The starting design was a minibinder of 86 residues, directed at the bacterial large ribosomal subunit protein bL21.

Target sequence: MYAVIQDRGKQYVVKPGDRLRVDLLPAEAGSEVVFDRVLLTGGDAGIAVGRPVVDGVSVRAKVVAERKEAKIIVFKKKRRKRMRRKQGHRQRMTEVEVVSIG

Starting binder sequence: SLDEMIRRLLRKLYRLIDKLAGSPRFREQVRTARLLAEWVRRELRNGSLSPKERRQAYKDLRSLVRIFRDMVREAEAEEEEEEEEQ

Co-folded model of the target and the binder:
């Protein structure tokens, strides 16, 4: 069984056992999170397409860890000076492991 | 072959998605179907689907094509109503 979920504007195809990285969640490692905006489900029970969501279905996942995405270097000009200033910024993400769909 | 049948259904689905691309009513469904179609295409190419998973993908795509065909009809009916209001 698989699902397409929507979380804060992003969409993911997920199956039980998958690990995925989502935008940072206020949740500790080992805790459970639920994704309740399911756009589509498929598998043995057949396909269901949301209009916009599939009612009565959610995706349960376990928080694995906080992760950082690849470093982004931003170059900015300030005032009239062209001086390049390197800024390291890494977006914080939450890695979760999908437990079940249902 | 089953893989060829799946690819044929994917082509049909992409054509239906393209017809719906201008419909604000079905925008999320279009995005979802495009994501799923791309995912299936990658899994087929990489050989990542078991025989059972291939059969399931075929069944799901058949149903999805049928569902999207109905959505295209709804979108076309809406366009006809808008044109008649001129």
């Amino acid at each position: 069984m698989y699902a397409v979920i929507q979380d804060r504007g992003k969409q993911y195809v997920v199956k039980p056992g998958d690990r995925l990285r989502v935008d940072l969640l206020p949740a500790e490692a080992g805790s459970e999170v639920v994704f309740d905006r399911v756009l589509l489900t498929g598998g043995d029970a057949g396909i269901a397409v949301g209009r916009p969501v599939v009612d009565g279905v959610s995706v349960r996942a376990k928080v694995v860890a906080e992760r950082k995405e690849a470093k982004i270097i931003v170059f900015k000009k300030k005032r009239r000076k062209r001086m390049r200033r390197k800024q390291g910024h890494r977006q914080r993400m939450t890695e979760v492991e999908v437990v079940s769909i249902g | 072959s089953l893989d060829e049948m799946i690819r044929r259904l994917l082509r049909k689905l992409y054509r239906l998605i393209d017809k719906l691309a201008g419909s604000p009513r079905f925008r999320e469904q279009v995005r979802t179907a495009r994501l799923l179609a791309e995912w299936v295409r990658r899994e087929l190419r990489n050989g990542s689907l078991s025989p059972k998973e291939r059969r399931q993908a075929y069944k799901d795509l058949r149903s999805l094509v049928r569902i999207f065909r109905d959505m295209v009809r709804e979108a076309e009916a809406e366009e006809e109503e808008e044109e008649e209001e001129q």

The binder's second helix lay across the target's strands, with Thr32, Leu35, Leu36 and Trp39 covering a patch that included the target's Tyr2, Val4, Val13 and Leu40. Its third helix followed a target loop, placing Gln56, Leu64 and Ile67 against the target's Gly43, Ile47 and Val49, respectively. The binder's Asp60 hydrogen-bonded to the target's Tyr2 and Gly43 backbone. All structures and binding outcomes here were predicted by computation, and none was measured in an assay.

In the first round, for L35T+K59R, the model expected binding to rise greatly. The binder's Leu35 had rested against the target's Gln11, Tyr12 and Val13, whereas the smaller threonine hydrogen-bonded to Gln11, plausibly a better match for that polar neighbor. Neither lysine nor arginine at 59 made steady contact, though the swaps were not tested apart. The binder's Gln56 also traded its bond to the target's Gly43 for one to Asp44. This design became the baseline, the best so far, on which further swaps were made.

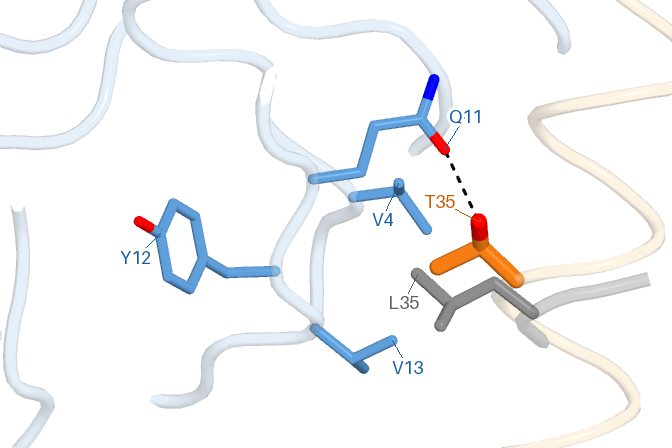
L35T beside the target's Val4, Gln11, Tyr12 and Val13, with the old side chain gray, the new one orange and target residues blue. In every panel, a dashed line is a polar contact in that particular model; the text follows the consensus of the predictions, so the two can differ.

W39F+D60F was evaluated next, and the prediction was strongly unfavorable. The model could not place this binder reliably. Phenylalanine offered less surface than Trp39 had presented to the target's Val13, and it could not reproduce the hydrogen bonds of Asp60. Either loss could have mattered, and both swaps were dropped.

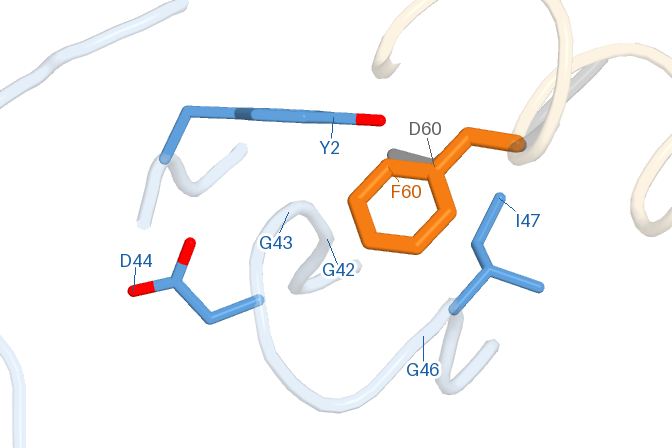
D60F, laid onto the earlier design's pose, near the target's Tyr2, Gly43 and Ile47.

With L36S+Q56M+L64F, predicted affinity fell sharply, and the baseline stood. No dependable pose remained to inspect. Serine would have withdrawn most of the nonpolar surface that Leu36 offered the target's Tyr2 and Leu40, methionine lacked the amide that bonded to the target's Asp44, and phenylalanine added bulk beside its Ile47.

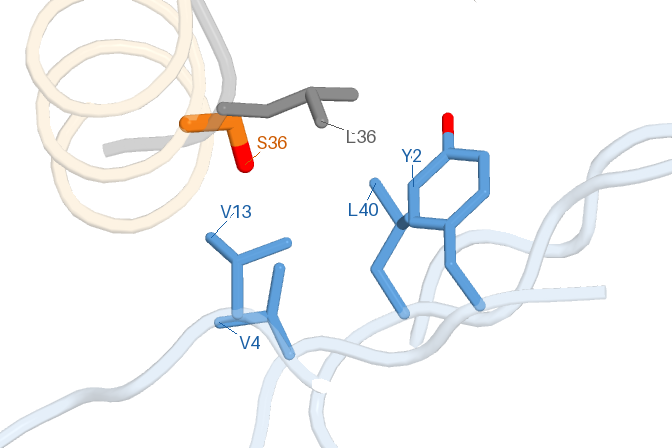
L36S with the target's Tyr2, Val4, Val13 and Leu40.

Under W39Y+L64I, modelled binding deteriorated greatly, and the pair was discarded. Tyrosine still met the target's Val13 and added a hydrogen bond to its Lys15, while isoleucine still met its Ile47. The binder's Glu53, however, lost a salt bridge to that same lysine, and Gln56 switched back from the target's Asp44 to Gly43. These exchanges did not clearly explain so large a decline.

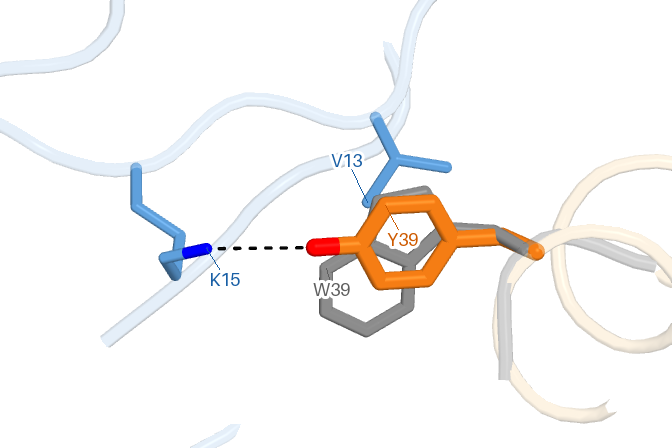
W39Y beside the target's Val13 and Lys15.

The prediction for Q56H+D60T was a steep decline from the baseline, which was retained. Histidine stayed against the target's Gly43 but made no bond to its Asp44. Threonine preserved the bond to the target's Tyr2 but lost the one to the Gly43 backbone, suggesting that a single hydroxyl could not replace a carboxylate serving both partners.

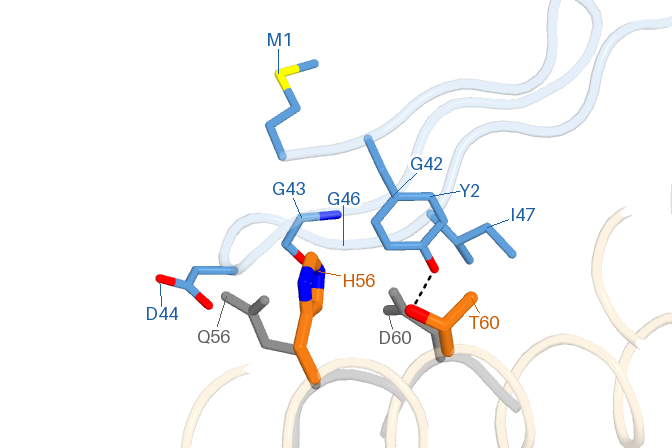
Q56H and D60T near the target's Tyr2, Gly43, Asp44 and Ile47.

For L36V+D60V, the model expected much weaker binding, and neither swap was kept. The binder's placement became uncertain. Valine was shorter than the leucine that had reached the target's Tyr2 and Leu40, and at position 60 it offered no side-chain hydrogen bonds.

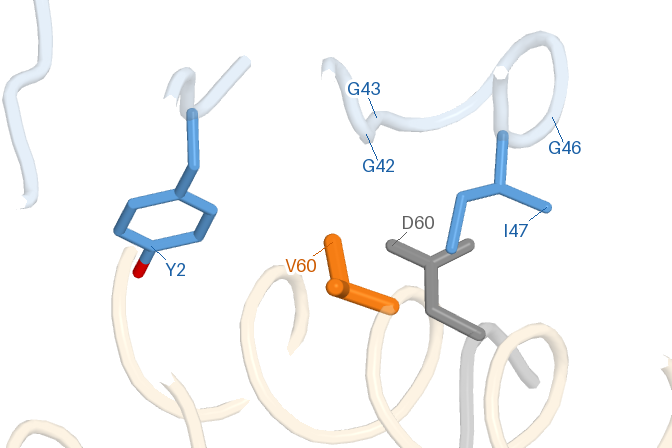
D60V with the target's Tyr2, Gly43 and Ile47.

The computed verdict on Q56M+L64K was strongly unfavorable, leaving the baseline in place. Again there was no trustworthy pose. Lysine would have brought a charge to the target's nonpolar Ile47, a likely penalty, although the loss of the Gln56 amide could also have contributed.

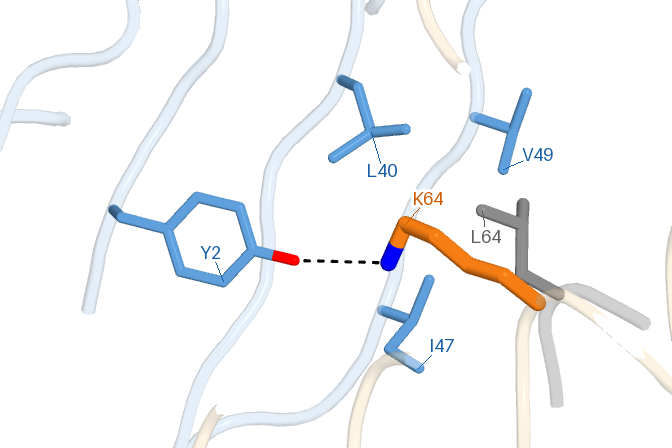
L64K near the target's Tyr2, Leu40, Ile47 and Val49.

When the binder carried R31H+T35L+L64F, its predicted affinity dropped far, and the swaps were set aside. Histidine lost the bond that Arg31 had made to the backbone of the target's Gly9. Leucine recovered its original contacts at the cost of the bond to the target's Gln11. Phenylalanine reached beyond the target's Ile47 to Leu40 and Val49, and salt bridges formed to its Arg37 and Arg51, but these additions evidently did not compensate.

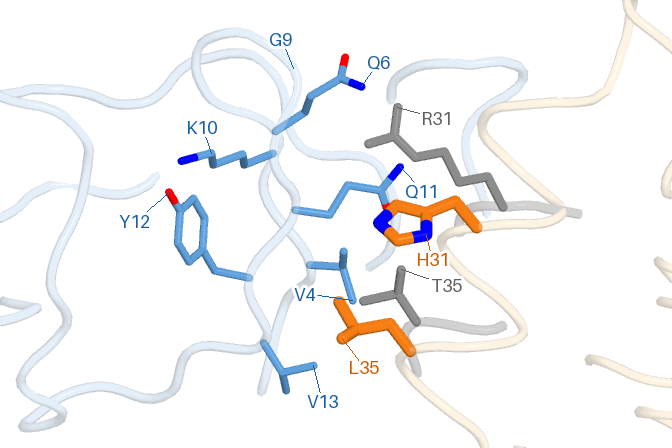
R31H and T35L beside the target's Gly9, Gln11, Tyr12 and Val13.

With Q56T+V65I, modelled binding improved, and this design became the baseline. Threonine stayed against the target's Gly43 without bonding to Asp44, so that bond appeared dispensable. Position 65 had no lasting contact with the target as either valine or isoleucine. The contacts did not account for the gain.

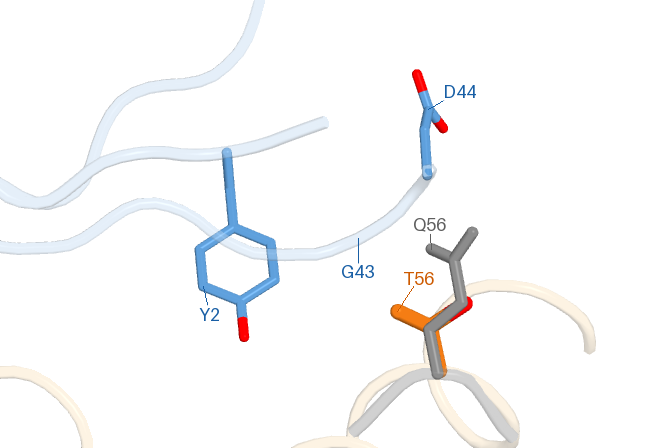
Q56T with the target's Tyr2, Gly43 and Asp44.

E53R+D60E brought a large predicted decline and was not adopted. Reversing the charge at 53 removed the salt bridge to the target's Lys15. Glutamate at 60 kept both hydrogen bonds but no longer lay against the target's Ile47, and the binder's Thr56 left the target's Gly43. The longer acid may have displaced the helix, though its effect could not be separated from the charge reversal.

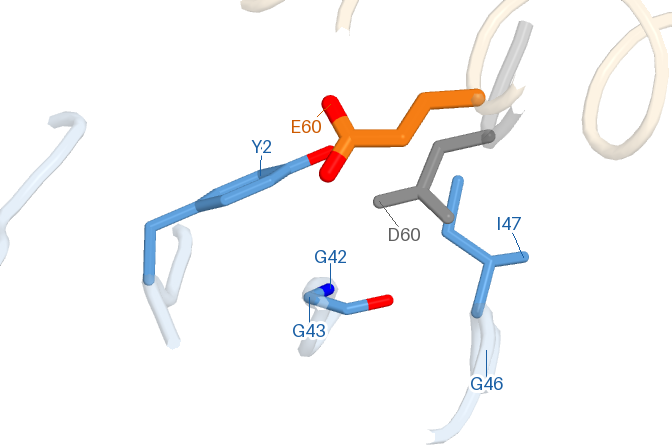
D60E near the target's Tyr2, Gly43 and Ile47.

For K52R+D70Q, the model expected binding to hold about level. Arginine formed a salt bridge with the target's Asp44 that lysine had not, while position 70 stayed out of steady contact. An ion pair at the rim may gain little in competition with water. The baseline was unchanged.

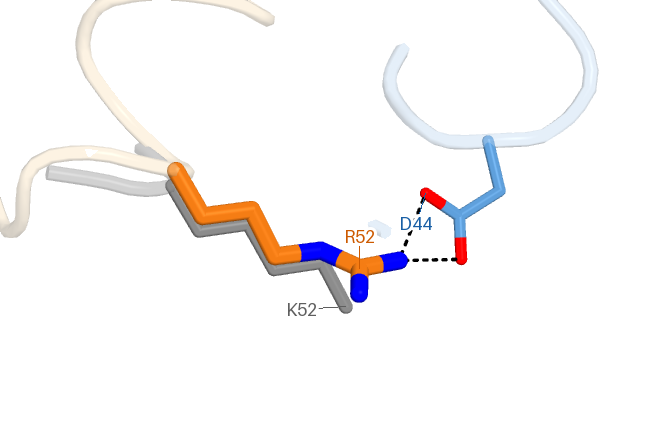
K52R and the target's Asp44.

R59Q+L64F was assessed as unfavorable for predicted binding and was dropped. Glutamine gave up the arginine's glancing contact with the target's Gly43. Phenylalanine again spread over the target's Leu40, Ile47 and Val49, but the binder's Leu36 lost contact with Leu40 and its Thr35 lost the bond to the target's Gln11. The ring may have crowded the neighboring helix.

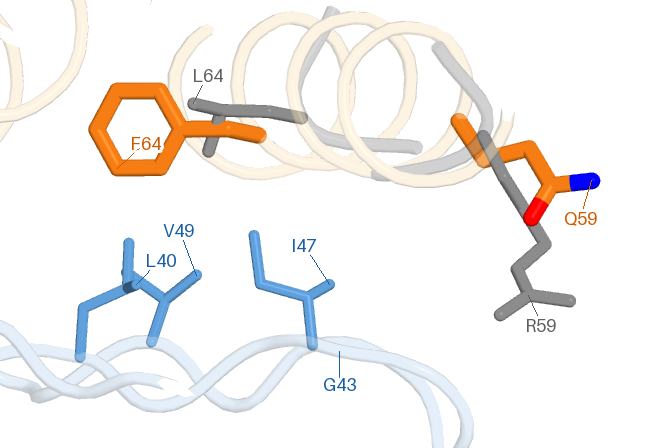
R59Q and L64F with the target's Leu40, Gly43, Ile47 and Val49.

With T35S+L64F, computed affinity fell steeply, so the baseline remained. Serine only grazed the target's Val4, Gln11 and Val13, without threonine's hydrogen bond; perhaps threonine's methyl group had helped seat the hydroxyl. Phenylalanine made the same contacts as before, and once more the binder's Leu36 parted from the target's Leu40. The salt bridge to the target's Lys15 also disappeared.

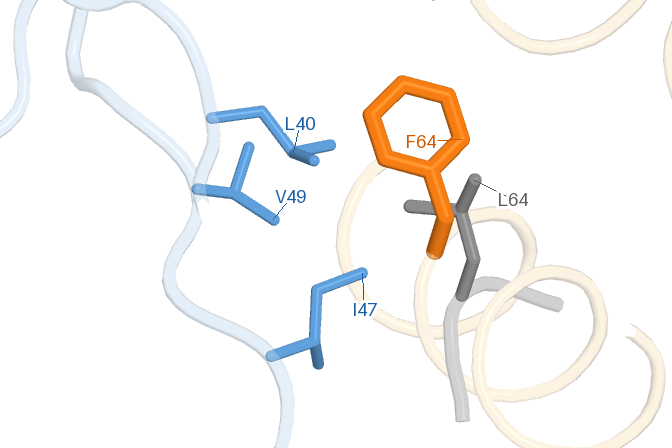
L64F beside the target's Leu40, Ile47 and Val49.

Under L36K+E53N, predicted binding worsened greatly, and both swaps were rejected. The binder adopted a different pose. Leu36 had nestled among the target's Tyr2, Val13 and Leu40, but lysine merely brushed its Ile47, as might be expected if that patch resisted a buried charge. Asparagine did not replace the salt bridge to the target's Lys15.

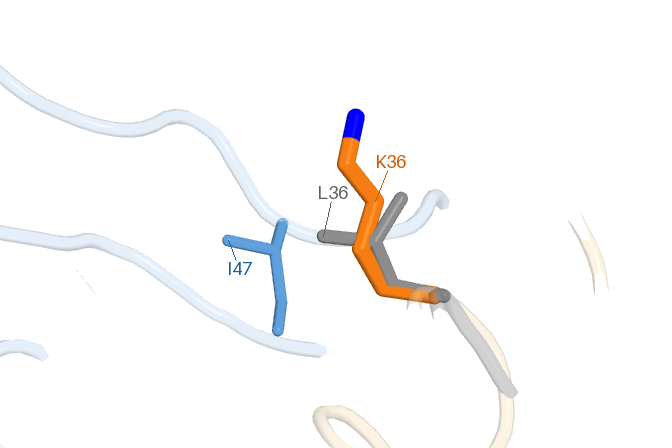
L36K near the target's Ile47, with the old binder laid onto the new pose.

The prediction for F26Y+E28Q+M71Y was an improvement, and all three swaps entered the baseline. Glu28 had leaned on the target's Pro52. Glutamine kept that contact, reached its Leu39 and hydrogen-bonded to its Gln6, an amide being able both to donate and to accept. Tyr26 had no steady target contact, and Tyr71 only skimmed the target's Val49. Position 28 thus offered the most visible explanation, although it was not isolated.

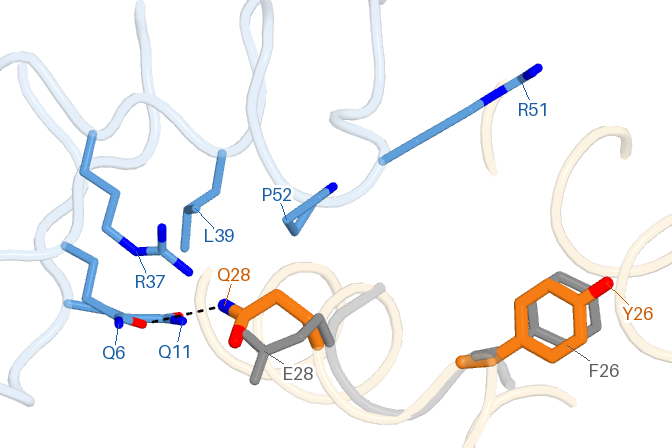
E28Q and F26Y with the target's Gln6, Leu39, Arg51 and Pro52.

For R31Y+W39L+L64N, the model expected a large fall in binding, and the baseline stood. No reliable pose emerged. The swaps removed the arginine that bonded to the target's Gly9, shrank the cover over its Val13 and made the partner of its Ile47 polar. Any of these could have contributed.

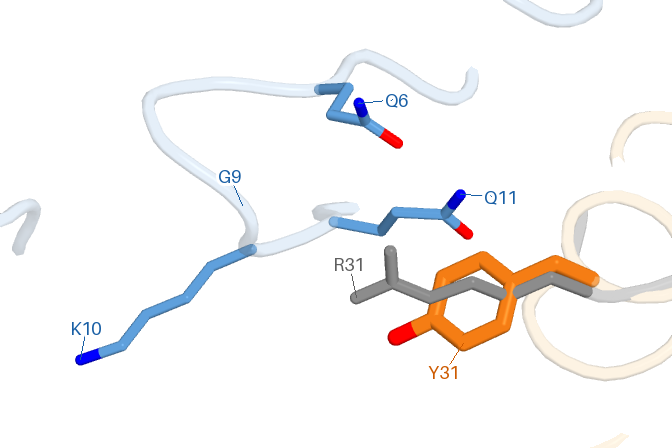
R31Y, laid onto the earlier design's pose, near the target's Gln6, Gly9, Lys10 and Gln11.

Q28R+T32M received an unfavorable prediction and was not carried forward. Arginine lost the bond to the target's Gln6 and came close to its Arg37, probably incurring repulsion. Methionine met the same target residues as threonine, Val4, Leu39 and Leu40, but the binder's Gln29 lost its bond to the target's Gly50 and its Leu36 left the target's Tyr2. The larger side chain may have nudged the helix away.

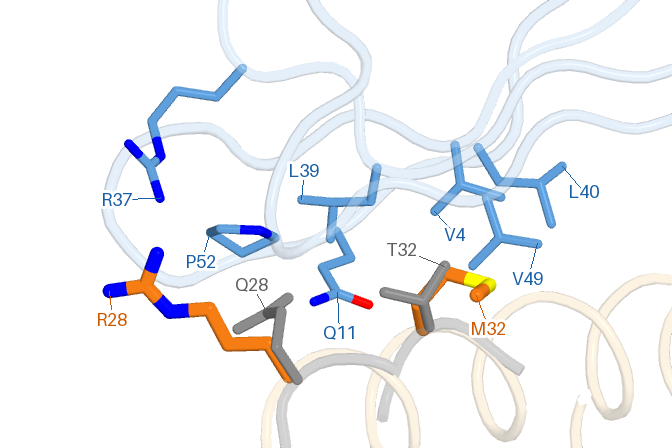
Q28R and T32M with the target's Val4, Arg37, Leu39, Leu40 and Pro52.

With L2M+L10I+R54K, predicted affinity held roughly steady, and the baseline was kept. These conservative swaps, two in the first helix and one in the third, made no sustained contact with the target before or after.

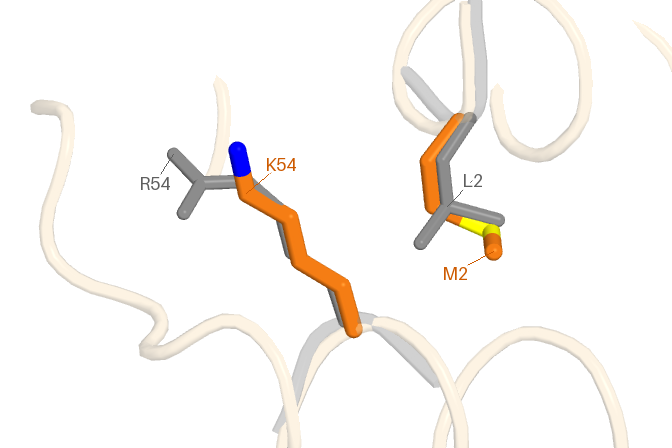
L2M and R54K, with no target residue close enough to be drawn.

The best design overall carried F26Y+E28Q+L35T+Q56T+K59R+V65I+M71Y. It had a confidently modelled interface and was predicted to bind far better than the start.

Final binder sequence: SLDEMIRRLLRKLYRLIDKLAGSPRYRQQVRTARTLAEWVRRELRNGSLSPKERRTAYRDLRSLIRIFRDYVREAEAEEEEEEEEQ

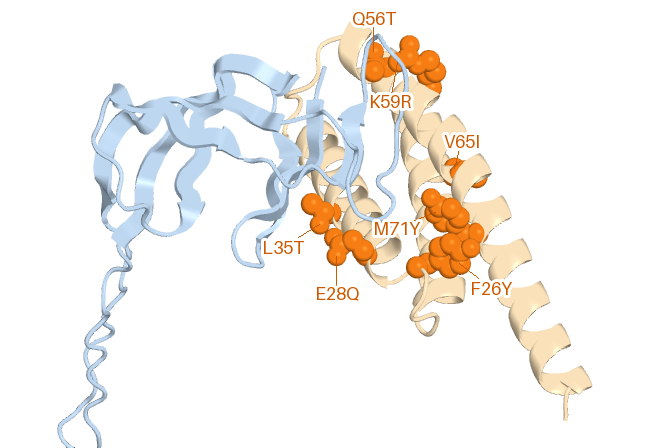
The whole final complex, with the target pale blue, the binder pale orange and side chains that differ from the start as orange spheres.

Since swaps always came in groups, the preferences at single positions remained inferences. The predictions favored a nonpolar center: Leu36 against the target's Tyr2 and Leu40, Trp39 over its Val13, and Leu64 and Ile67 on its Ile47 and Val49. Compact threonines suited position 32, beside the target's Val4, and position 56, beside its Gly43.

Around this center they favored closely fitted polar groups. The binder's Gln28, Gln29, Arg31 and Thr35 bonded to the target's Gln6, Gly50 backbone, Gly9 backbone and Gln11, respectively. Its Glu53 paired with the target's Lys15, and its Asp60 bridged the target's Tyr2 and the Gly43 backbone, which Arg59 also reached in the final model.

Predicted binding fell in every design that replaced Leu36, Trp39, Asp60 or Leu64. The predictions also argued against charge in the nonpolar center, positive residues facing the target's Lys15 or Arg37, and extra bulk at 32 or 64, where a larger side chain tended to come at the expense of neighboring contacts.